Mutating a nanobody against an integrase DNA-binding domain-containing protein

The target is an integrase DNA-binding domain-containing protein from Pseudomonadota, possibly a single domain of it, and the binder is a 126-residue nanobody. All structures and outcomes here are computed rather than measured, and real binding may differ.

Target sequence: MSQKQPTKPLSTKAIEAMEPNSKDRSDTGENTGLRVFCGATGIKTFFYRYSSPVTHKLVQLKIGNFPQTSLSEERVKLQALKQLRQLGRCLATEMKEEKQYKKQEQLQL

Starting design: QVQLQESGGGLVQPGSSLRLSCAASGFTFSRDDMHWVRQAPGKGPEWVSIISYDGRRANYATSVKGRFSISRDNPSKTLYLQMNSLRPEDSAVYYCARVPQSRGLLELLRLLSNYRGQGTQVTVSS

Backbone model:
């Protein structure tokens, strides 16, 4: 059940202020699914989080690191990925296969 | 080699229309979904629209829905963006981007972070 929440979209200042091991933060509105994680190292990582229609599990796809990519750049990536899902593409499967292909390419005999 | 060349921008008044074109070469255009992205001066990029490889499905950012129309002509390898009821906040450089159908999602993420080509400038000013 979707809940009404106060709209607190992500901001660059809020991401900059995230402390190591603090609670991850989520974007809102059209950018729902974009999350920022700040682990023990203090590195801030952007993820696209969604529920897989195939496995029914939560999927988190790493899409960038702050500040190497900006919040606005990550929002563009998020929208591109959301729209590909609406066109029927299975992002988790495709990315897993792409990583496996690149790994095998590096190990060629 | 893969090339995308945007054109059709210009200086227009609010309420005007423009049609942008994106000429593609060096790949099988009809197999790839295509996007439009824009970037205003001093701001970060903004996703605008997507169209499926066969042209049958499209979607738009809320800020442009109802005013912009994406289309493609696969025989001529050209992507279009019809922009109606233009507003000052639509002023930006507009870029097209491809989404390869096979093993291209990691590359797409990298491309959306960096280089998208020359683009075409749209300026809406009274």
């Amino acid at each position: 059940m979707s809940q009404k929440q106060p709209t607190k979209p992500l901001s660059t200042k809020a991401i900059e202020a995230m402390e190591p091991n603090s609670k991850d933060r989520s974007d809102t509105g059209e950018n729902t699914g974009l999350r920022v994680f700040c682990g023990a190292t203090g590195i801030k990582t952007f993820f696209y989080r969604y529920s897989s229609p195939v496995t029914h599990k939560l999927v988190q796809l790493k899409i960038g690191n702050f500040p190497q990519t900006s919040l606005s750049e990550e929002r563009v990536k998020l929208q591109a990925l959301k729209q590909l899902r609406q066109l029927g593409r299975c992002l988790a499967t495709e990315m897993k296969e792409e990583k496996q292909y690149k790994k095998q390419e590096q190990l060629q005999l | 080699q893969v090339q995308l060349q945007e054109s059709g921008g210009g200086l227009v008044q609010p309420g005007s229309s423009l049609r942008l074109s994106c000429a593609a070469s060096g790949f099988t255009f009809s197999r790839d979904d295509m996007h439009w992205v824009r970037q205003a001066p001093g701001k970060g990029p903004e996703w605008v629209s997507i169209i499926s490889y066969d042209g049958r499905r499209a979607n738009y950012a809320t800020s442009v829905k109802g005013r912009f129309s994406i289309s493609r002509d696969n025989p001529s390898k050209t992507l279009y963006l019809q922009m109606n009821s233009l507003r000052p906040e639509d002023s930006a450089v507009y870029y097209c981007a491809r989404v390869p159908q096979s093993r291209g999602l990691l590359e797409l993420l990298r491309l959306l972070s960096n280089y998208r080509g020359q683009g075409t400038q749209v300026t809406v000013s009274s």

Residues are numbered sequentially along each chain, not by an antibody scheme. The nanobody lies against a mostly helical surface. Its framework residues Val37, Pro45 and Trp47 gather around target Val76, while Ile50 in CDR2 rests on target Gln83, Leu84 and Leu87. Asp33 in CDR1 forms a salt bridge with target Arg89. CDR3 places Leu105 and Leu106 against target Met95, and Leu109 and Leu112 against target Lys77.

Each step mutates the reference, meaning the best binder so far, and is compared with it.

Step 1. His35Val + Leu106Lys changes a CDR1 histidine that grazes target Ala80 and a CDR3 leucine lying on target Met95, Glu98 and Lys99. For this variant, predicted affinity declines. Neither new residue keeps a steady contact, and the backbone hydrogen bonds from binder positions 105 and 106 to target Glu98 disappear. Lysine may be a poor substitute beside target Lys99, though the valine could also contribute.

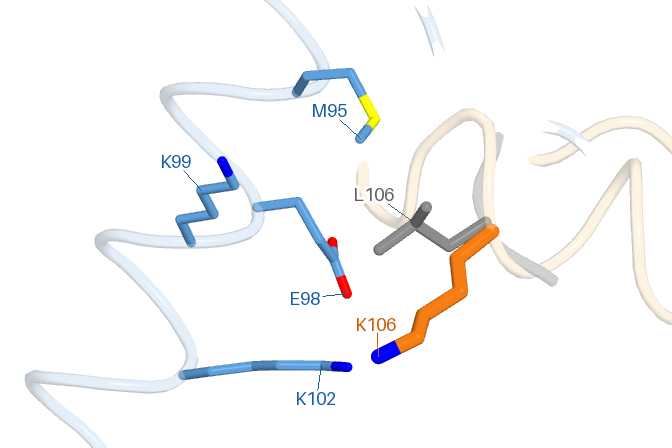
Leu106Lys beside target Met95, Glu98 and Lys99, with the old side chain gray, the new one orange and target residues blue. Throughout, dashed lines are the polar contacts of just the one model drawn; the discussion ignores those that don't recur across predictions.

Step 2. Leu105His + Ser113Thr alters CDR3, where the leucine covers target Leu91, Glu94 and Met95 and the serine hydrogen-bonds to target Lys77. With both in place, the nanobody is expected to bind about as well, and the reference stays. His105 touches only target Met95, Thr113 leans on target Val76 and Lys77, and binder Leu112 gains target Ala80 and Leu81. Packing gained in one place may offset packing lost in another.

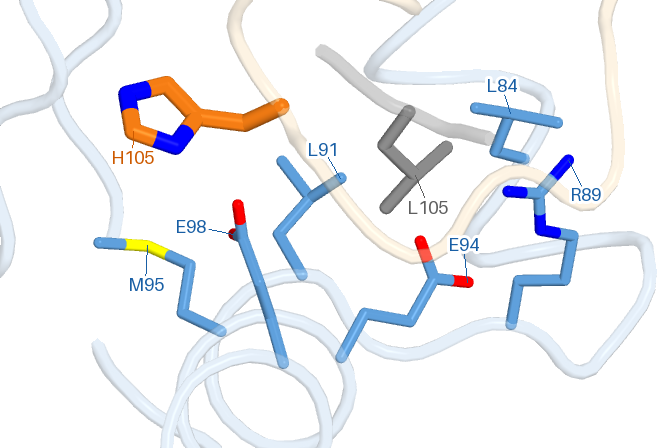
Leu105His among target Leu91, Glu94, Met95 and Glu98.

Step 3. His35Val + Leu109Tyr replaces the histidine near target Ala80 and a CDR3 leucine nestled among target Ile63, Lys77 and Leu81. Introduced into this binder, the pair is a large predicted setback. No reliable pose emerges, so new contacts are unknown. Tyrosine may be too bulky for the leucine's space, but its effect cannot be separated from the valine's.

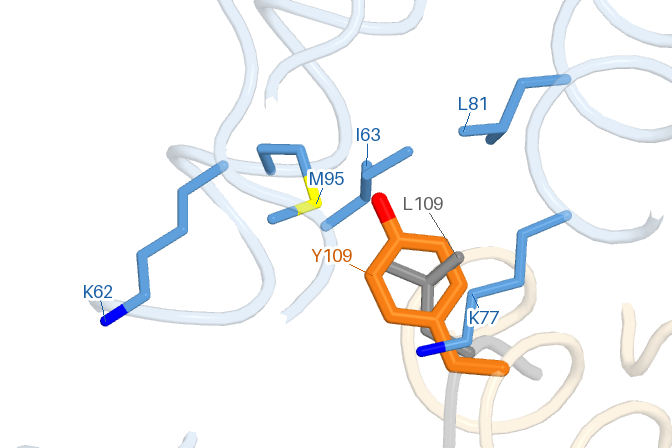
Leu109Tyr near target Ile63, Lys77 and Leu81.

Step 4. Leu105Ala + Leu112Arg exchanges the CDR3 leucine on target Leu91, Glu94 and Met95 and the one on target Val76 and Lys77. Checked in silico, this looks like a major downgrade, with no dependable placement of the binder. Alanine probably gives up nonpolar packing, while arginine would bring a positive charge close to target Lys77.

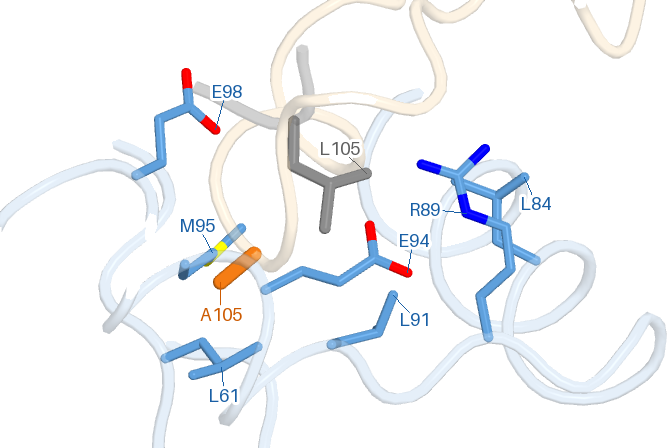
Leu105Ala, overlaid on the reference pose, near target Leu91, Glu94 and Met95.

Step 5. Leu105Tyr + Ser113Tyr puts aromatic rings in place of the leucine on target Leu91 and Met95 and the serine bonded to target Lys77. Computed affinity falls sharply, and the arrangement of the complex is uncertain. Either ring might crowd CDR3 away from the target's helices.

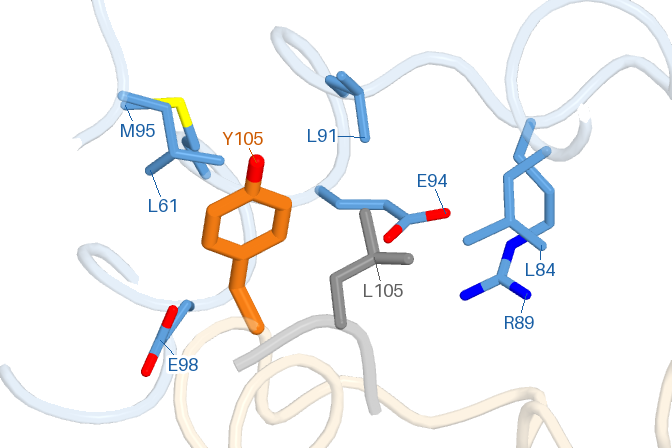
Leu105Tyr with target Leu91, Glu94, Met95 and Glu98.

Step 6. Asp32Ala + Arg57Lys changes a CDR1 aspartate without a steady contact and a CDR2 arginine that rests on target Leu87 and hydrogen-bonds to the backbone of target Gln86 and Leu87. With these in place, the nanobody is predicted to bind better, and it becomes the reference. Ala32 has no lasting contact either, and Lys57 keeps only the packing on target Leu87. The contacts do not explain the gain.

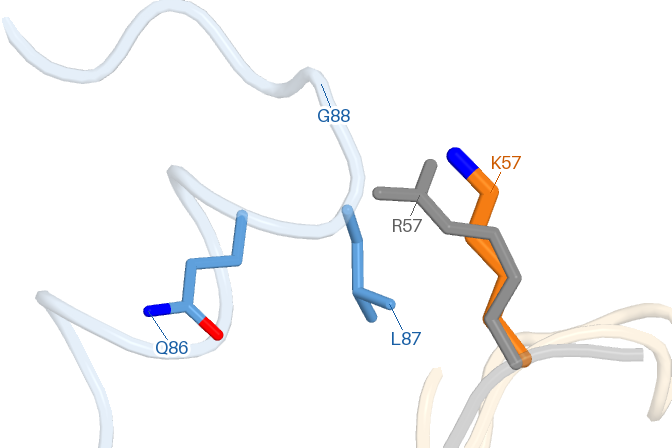
Arg57Lys beside target Gln86, Leu87 and Gly88.

Step 7. Asp33Ala + Ile50Gln replaces the aspartate paired with target Arg89 and the CDR2 isoleucine, both of which touch target Leu84 and Leu87 in this reference. The pair is a severe setback for modelled binding, and no trustworthy pose results. Alanine cannot form the salt bridge, and glutamine would set a polar amide against leucines, so either could be responsible.

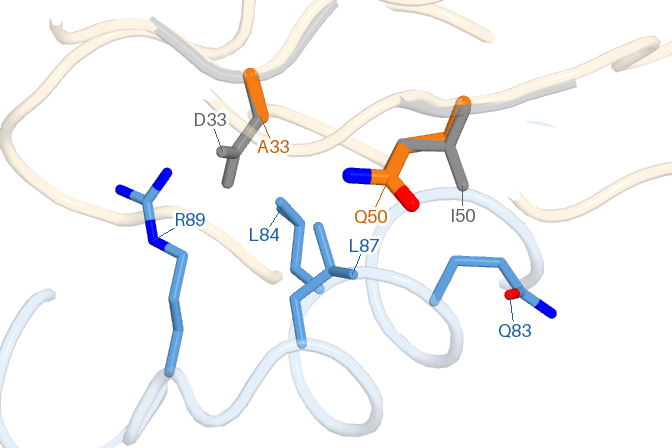
Asp33Ala + Ile50Gln, overlaid on the reference pose, with target Gln83, Leu84, Leu87 and Arg89.

Step 8. Leu109Trp + Leu112Phe enlarges two CDR3 leucines, the first now on target Ile63, Lys77 and Met95, the second on target Val76 and Lys77. In the prediction this is a steep downgrade, leaving the binder's position unresolved. Both replacements are hydrophobic, which suggests that size and shape also matter on this patch.

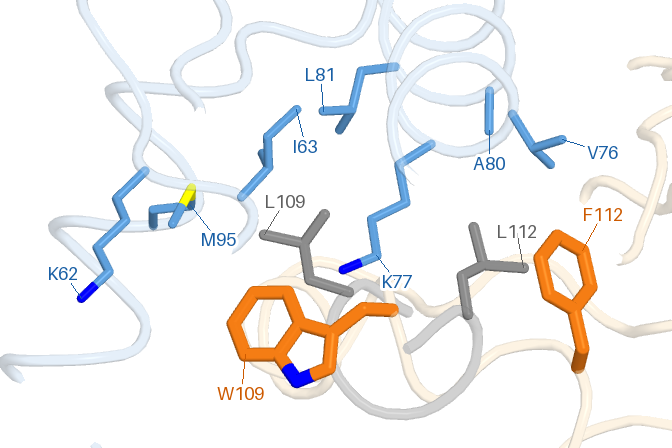
Leu109Trp + Leu112Phe near target Ile63, Val76, Lys77 and Met95.

Step 9. Ser52Tyr + Leu108Phe changes a CDR2 serine touching target Leu87 and a CDR3 leucine touching target Ala80. For this variant, expected affinity drops greatly. Each ring keeps its predecessor's partner, but binder Ile50 loses target Leu84 and Leu87, and binder Leu105 loses target Glu94. The larger side chains may act as wedges that hold their neighbours off the surface.

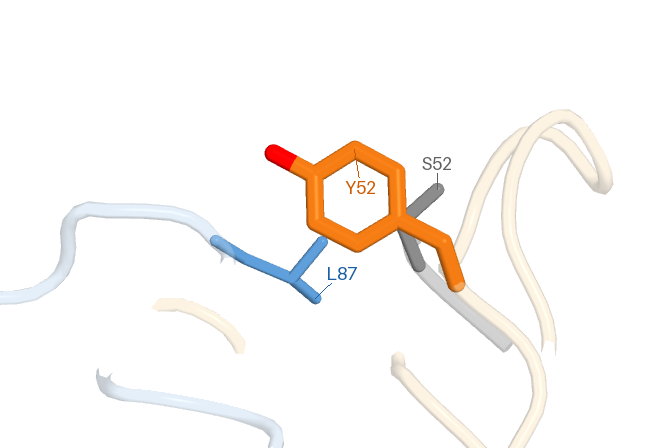
Ser52Tyr next to target Leu87.

Step 10. Asn59Phe + Leu112Val replaces a CDR2 asparagine, here hydrogen-bonded to target Gln83 and Gln86, and the leucine on target Val76 and Lys77. So mutated, the nanobody is predicted to bind far worse. Phe59 lies across target Gln83, Gln86 and Leu87 without those bonds, Val112 has no stable contact, and binder Asp33, His35 and Ser52 each lose some packing. The ring's added surface apparently cannot make up for these losses.

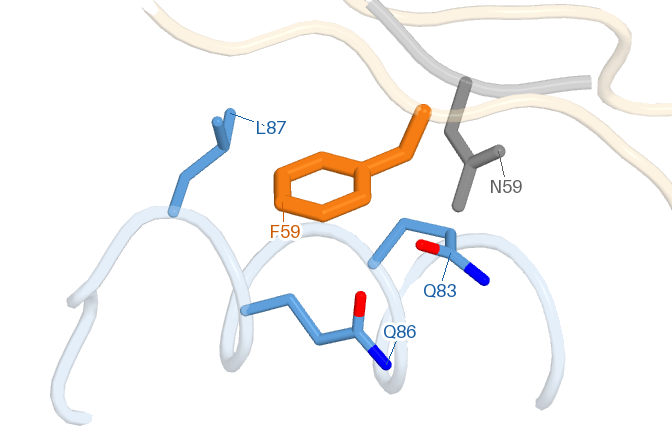
Asn59Phe against target Gln83, Gln86 and Leu87.

Step 11. Lys57Gly + Leu111Phe removes the side chain lying on target Leu87 and enlarges a CDR3 leucine with no regular partner. Together they are a setback for predicted binding. Gly57 only brushes target Leu87, Phe111 finds no partner, and binder Pro100 loses its backbone hydrogen bond to target Arg89. Glycine may cost packing and loosen CDR2, though an indirect effect of the phenylalanine is possible.

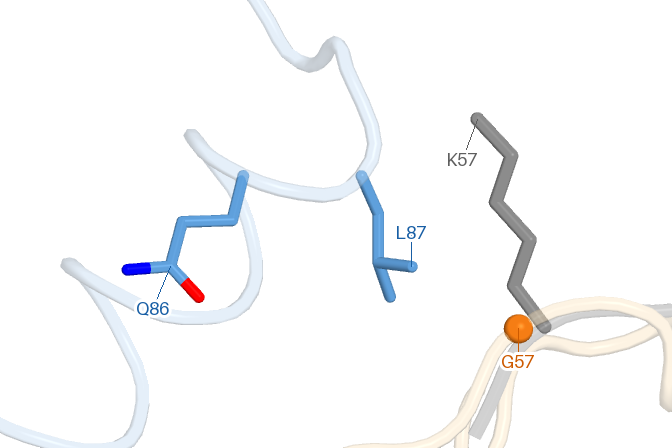
Lys57Gly beside target Gln86 and Leu87.

Step 12. Asp33Ala + Leu105Lys changes the salt-bridge partner of target Arg89 and the leucine covering target Leu91, Glu94 and Met95. Checked computationally, it looks like a large downgrade. The binder shifts, Ala33 holds no contact, and Lys105 just skims target Glu98. Although lysine might seem suited to the target's nearby glutamates, the lost packing and salt bridge probably outweigh any attraction.

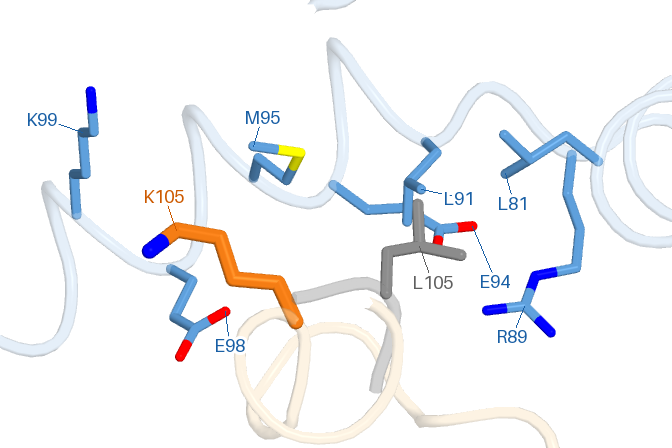
Leu105Lys near target Leu91, Glu94, Met95 and Glu98.

Step 13. His35Ala + Ser102Asp replaces the histidine, which in this reference sits on target Ala80, and a CDR3 serine in marginal contact with target Arg89. Modelled affinity declines. Ala35 loses its contact, and Asp102 gains a backbone hydrogen bond to target Glu94 but brings its negative charge near target Glu94 and Glu98. The pose moves, adding bonds to target Gln83 while shedding some framework packing on target Ser72 and Val76. Charge repulsion and the missing histidine are both plausible causes.

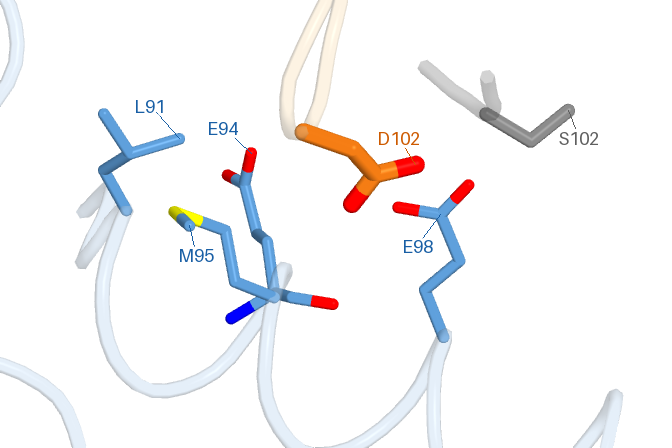
Ser102Asp near target Glu94 and Glu98, with the reference binder overlaid on the new pose.

Step 14. Ile50Gln + Asn59Thr alters CDR2, where the isoleucine covers target Gln83, Leu84 and Leu87 and the asparagine bonds to target Gln83 and Gln86. With this pair in place, the nanobody is expected to bind much worse, and no convincing complex is predicted. Glutamine may again suit the leucines poorly, and threonine may not reach the asparagine's partners.

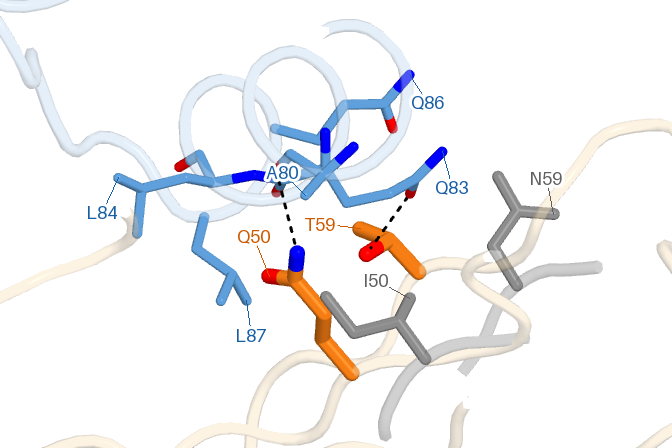
Ile50Gln + Asn59Thr with target Gln83, Leu84, Gln86 and Leu87.

Step 15. Lys57Arg + Val99Thr restores arginine where lysine touches target Leu87, and changes a CDR3 valine that contacts target Leu84 and makes a backbone hydrogen bond to target Arg89. The pair is a predicted improvement and becomes the reference. Arg57 hydrogen-bonds to the backbone of target Gln86, and the similarly shaped Thr99 keeps the valine's contacts. Binder His35 gains target Leu84, while binder Gln101 loses a backbone bond to target Arg89. The added contacts may help, but step 6 improved with the opposite exchange at position 57, so arginine cannot simply take the credit.

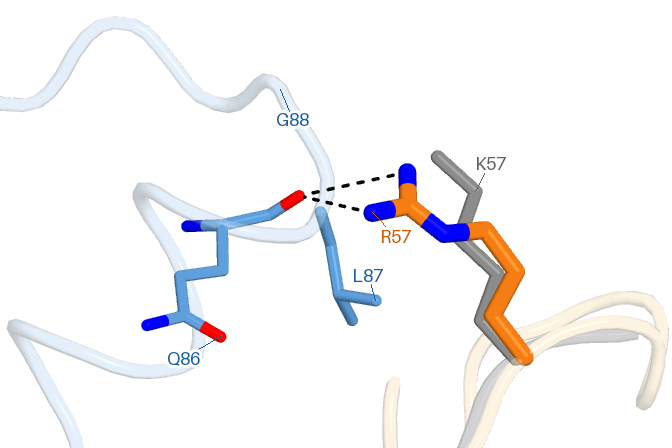
Lys57Arg beside target Gln86, Leu87 and Gly88.

Step 16. Asp33Val + Thr99Glu changes two residues that both touch target Leu84 and engage target Arg89, the first by its salt bridge and the second by a backbone bond. In silico, this looks like a major downgrade, without a credible pose. Moving the acid to position 99 apparently does not replace the original pairing, and it may bury a charge against target Leu84.

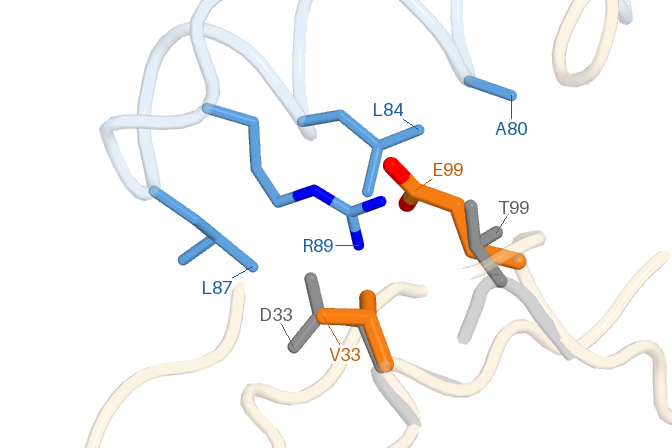
Asp33Val + Thr99Glu, overlaid on the reference pose, near target Leu84, Leu87 and Arg89.

Step 17. Leu105Ile + Leu111Val reshapes the leucine on target Leu91, Glu94 and Met95 and shortens the one without a steady partner. For this variant, predicted affinity improves, and both mutations are kept. Ile105 retains the leucine's contacts, and Val111 still has none that last. Binder Gln101 regains its backbone bond to target Arg89, and framework Thr62 settles against target Glu30. A subtle adjustment of CDR3 could explain this, with either mutation as the cause.

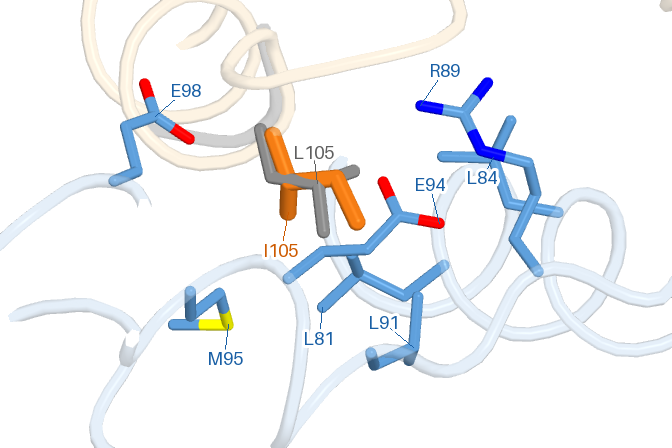
Leu105Ile among target Leu91, Glu94, Met95 and Glu98.

The best design overall comes from step 17 and carries Asp32Ala + Val99Thr + Leu105Ile + Leu111Val, with position 57 back to arginine. It is predicted to bind far better than the start, and its interface is modelled with confidence.

Final design: QVQLQESGGGLVQPGSSLRLSCAASGFTFSRADMHWVRQAPGKGPEWVSIISYDGRRANYATSVKGRFSISRDNPSKTLYLQMNSLRPEDSAVYYCARTPQSRGILELLRVLSNYRGQGTQVTVSS

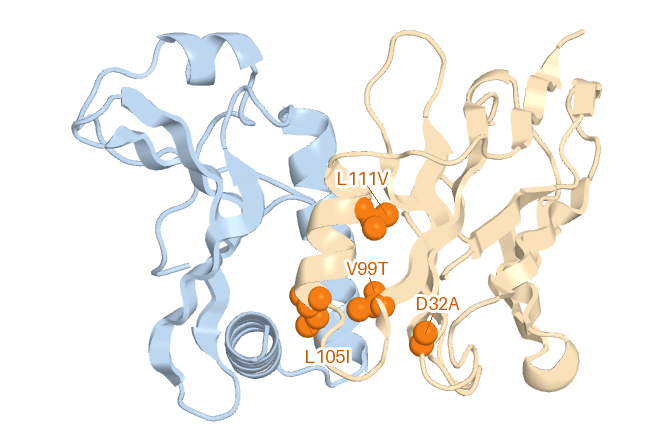
The final complex, with the target pale blue, the binder pale orange and side chains that differ from the start as orange spheres.

For this target, the predictions favor medium-sized aliphatic side chains in CDR3: isoleucine or leucine at 105 and leucine at 106 around target Met95, and leucines at 109 and 112 along target Ile63, Val76, Lys77 and Leu81. Backbone hydrogen bonds tie the loop to target Arg89 and Glu98, with compact threonine or valine at 99. They also favor Asp33 opposite target Arg89, His35 on target Ala80, nonpolar Ile50 and small Ser52 on target Leu87, a long arginine or lysine at 57, and Asn59 bonding to target Gln83. Framework Val37, Pro45 and Trp47, never varied here, cover target Val76.

Because the mutations come in pairs, these single-position preferences remain inferences. The predictions disfavor variants that put aromatic rings where smaller residues already fit, add charges at the leucine contacts, place an acid beside target Glu94 and Glu98, or give up the salt bridge to target Arg89.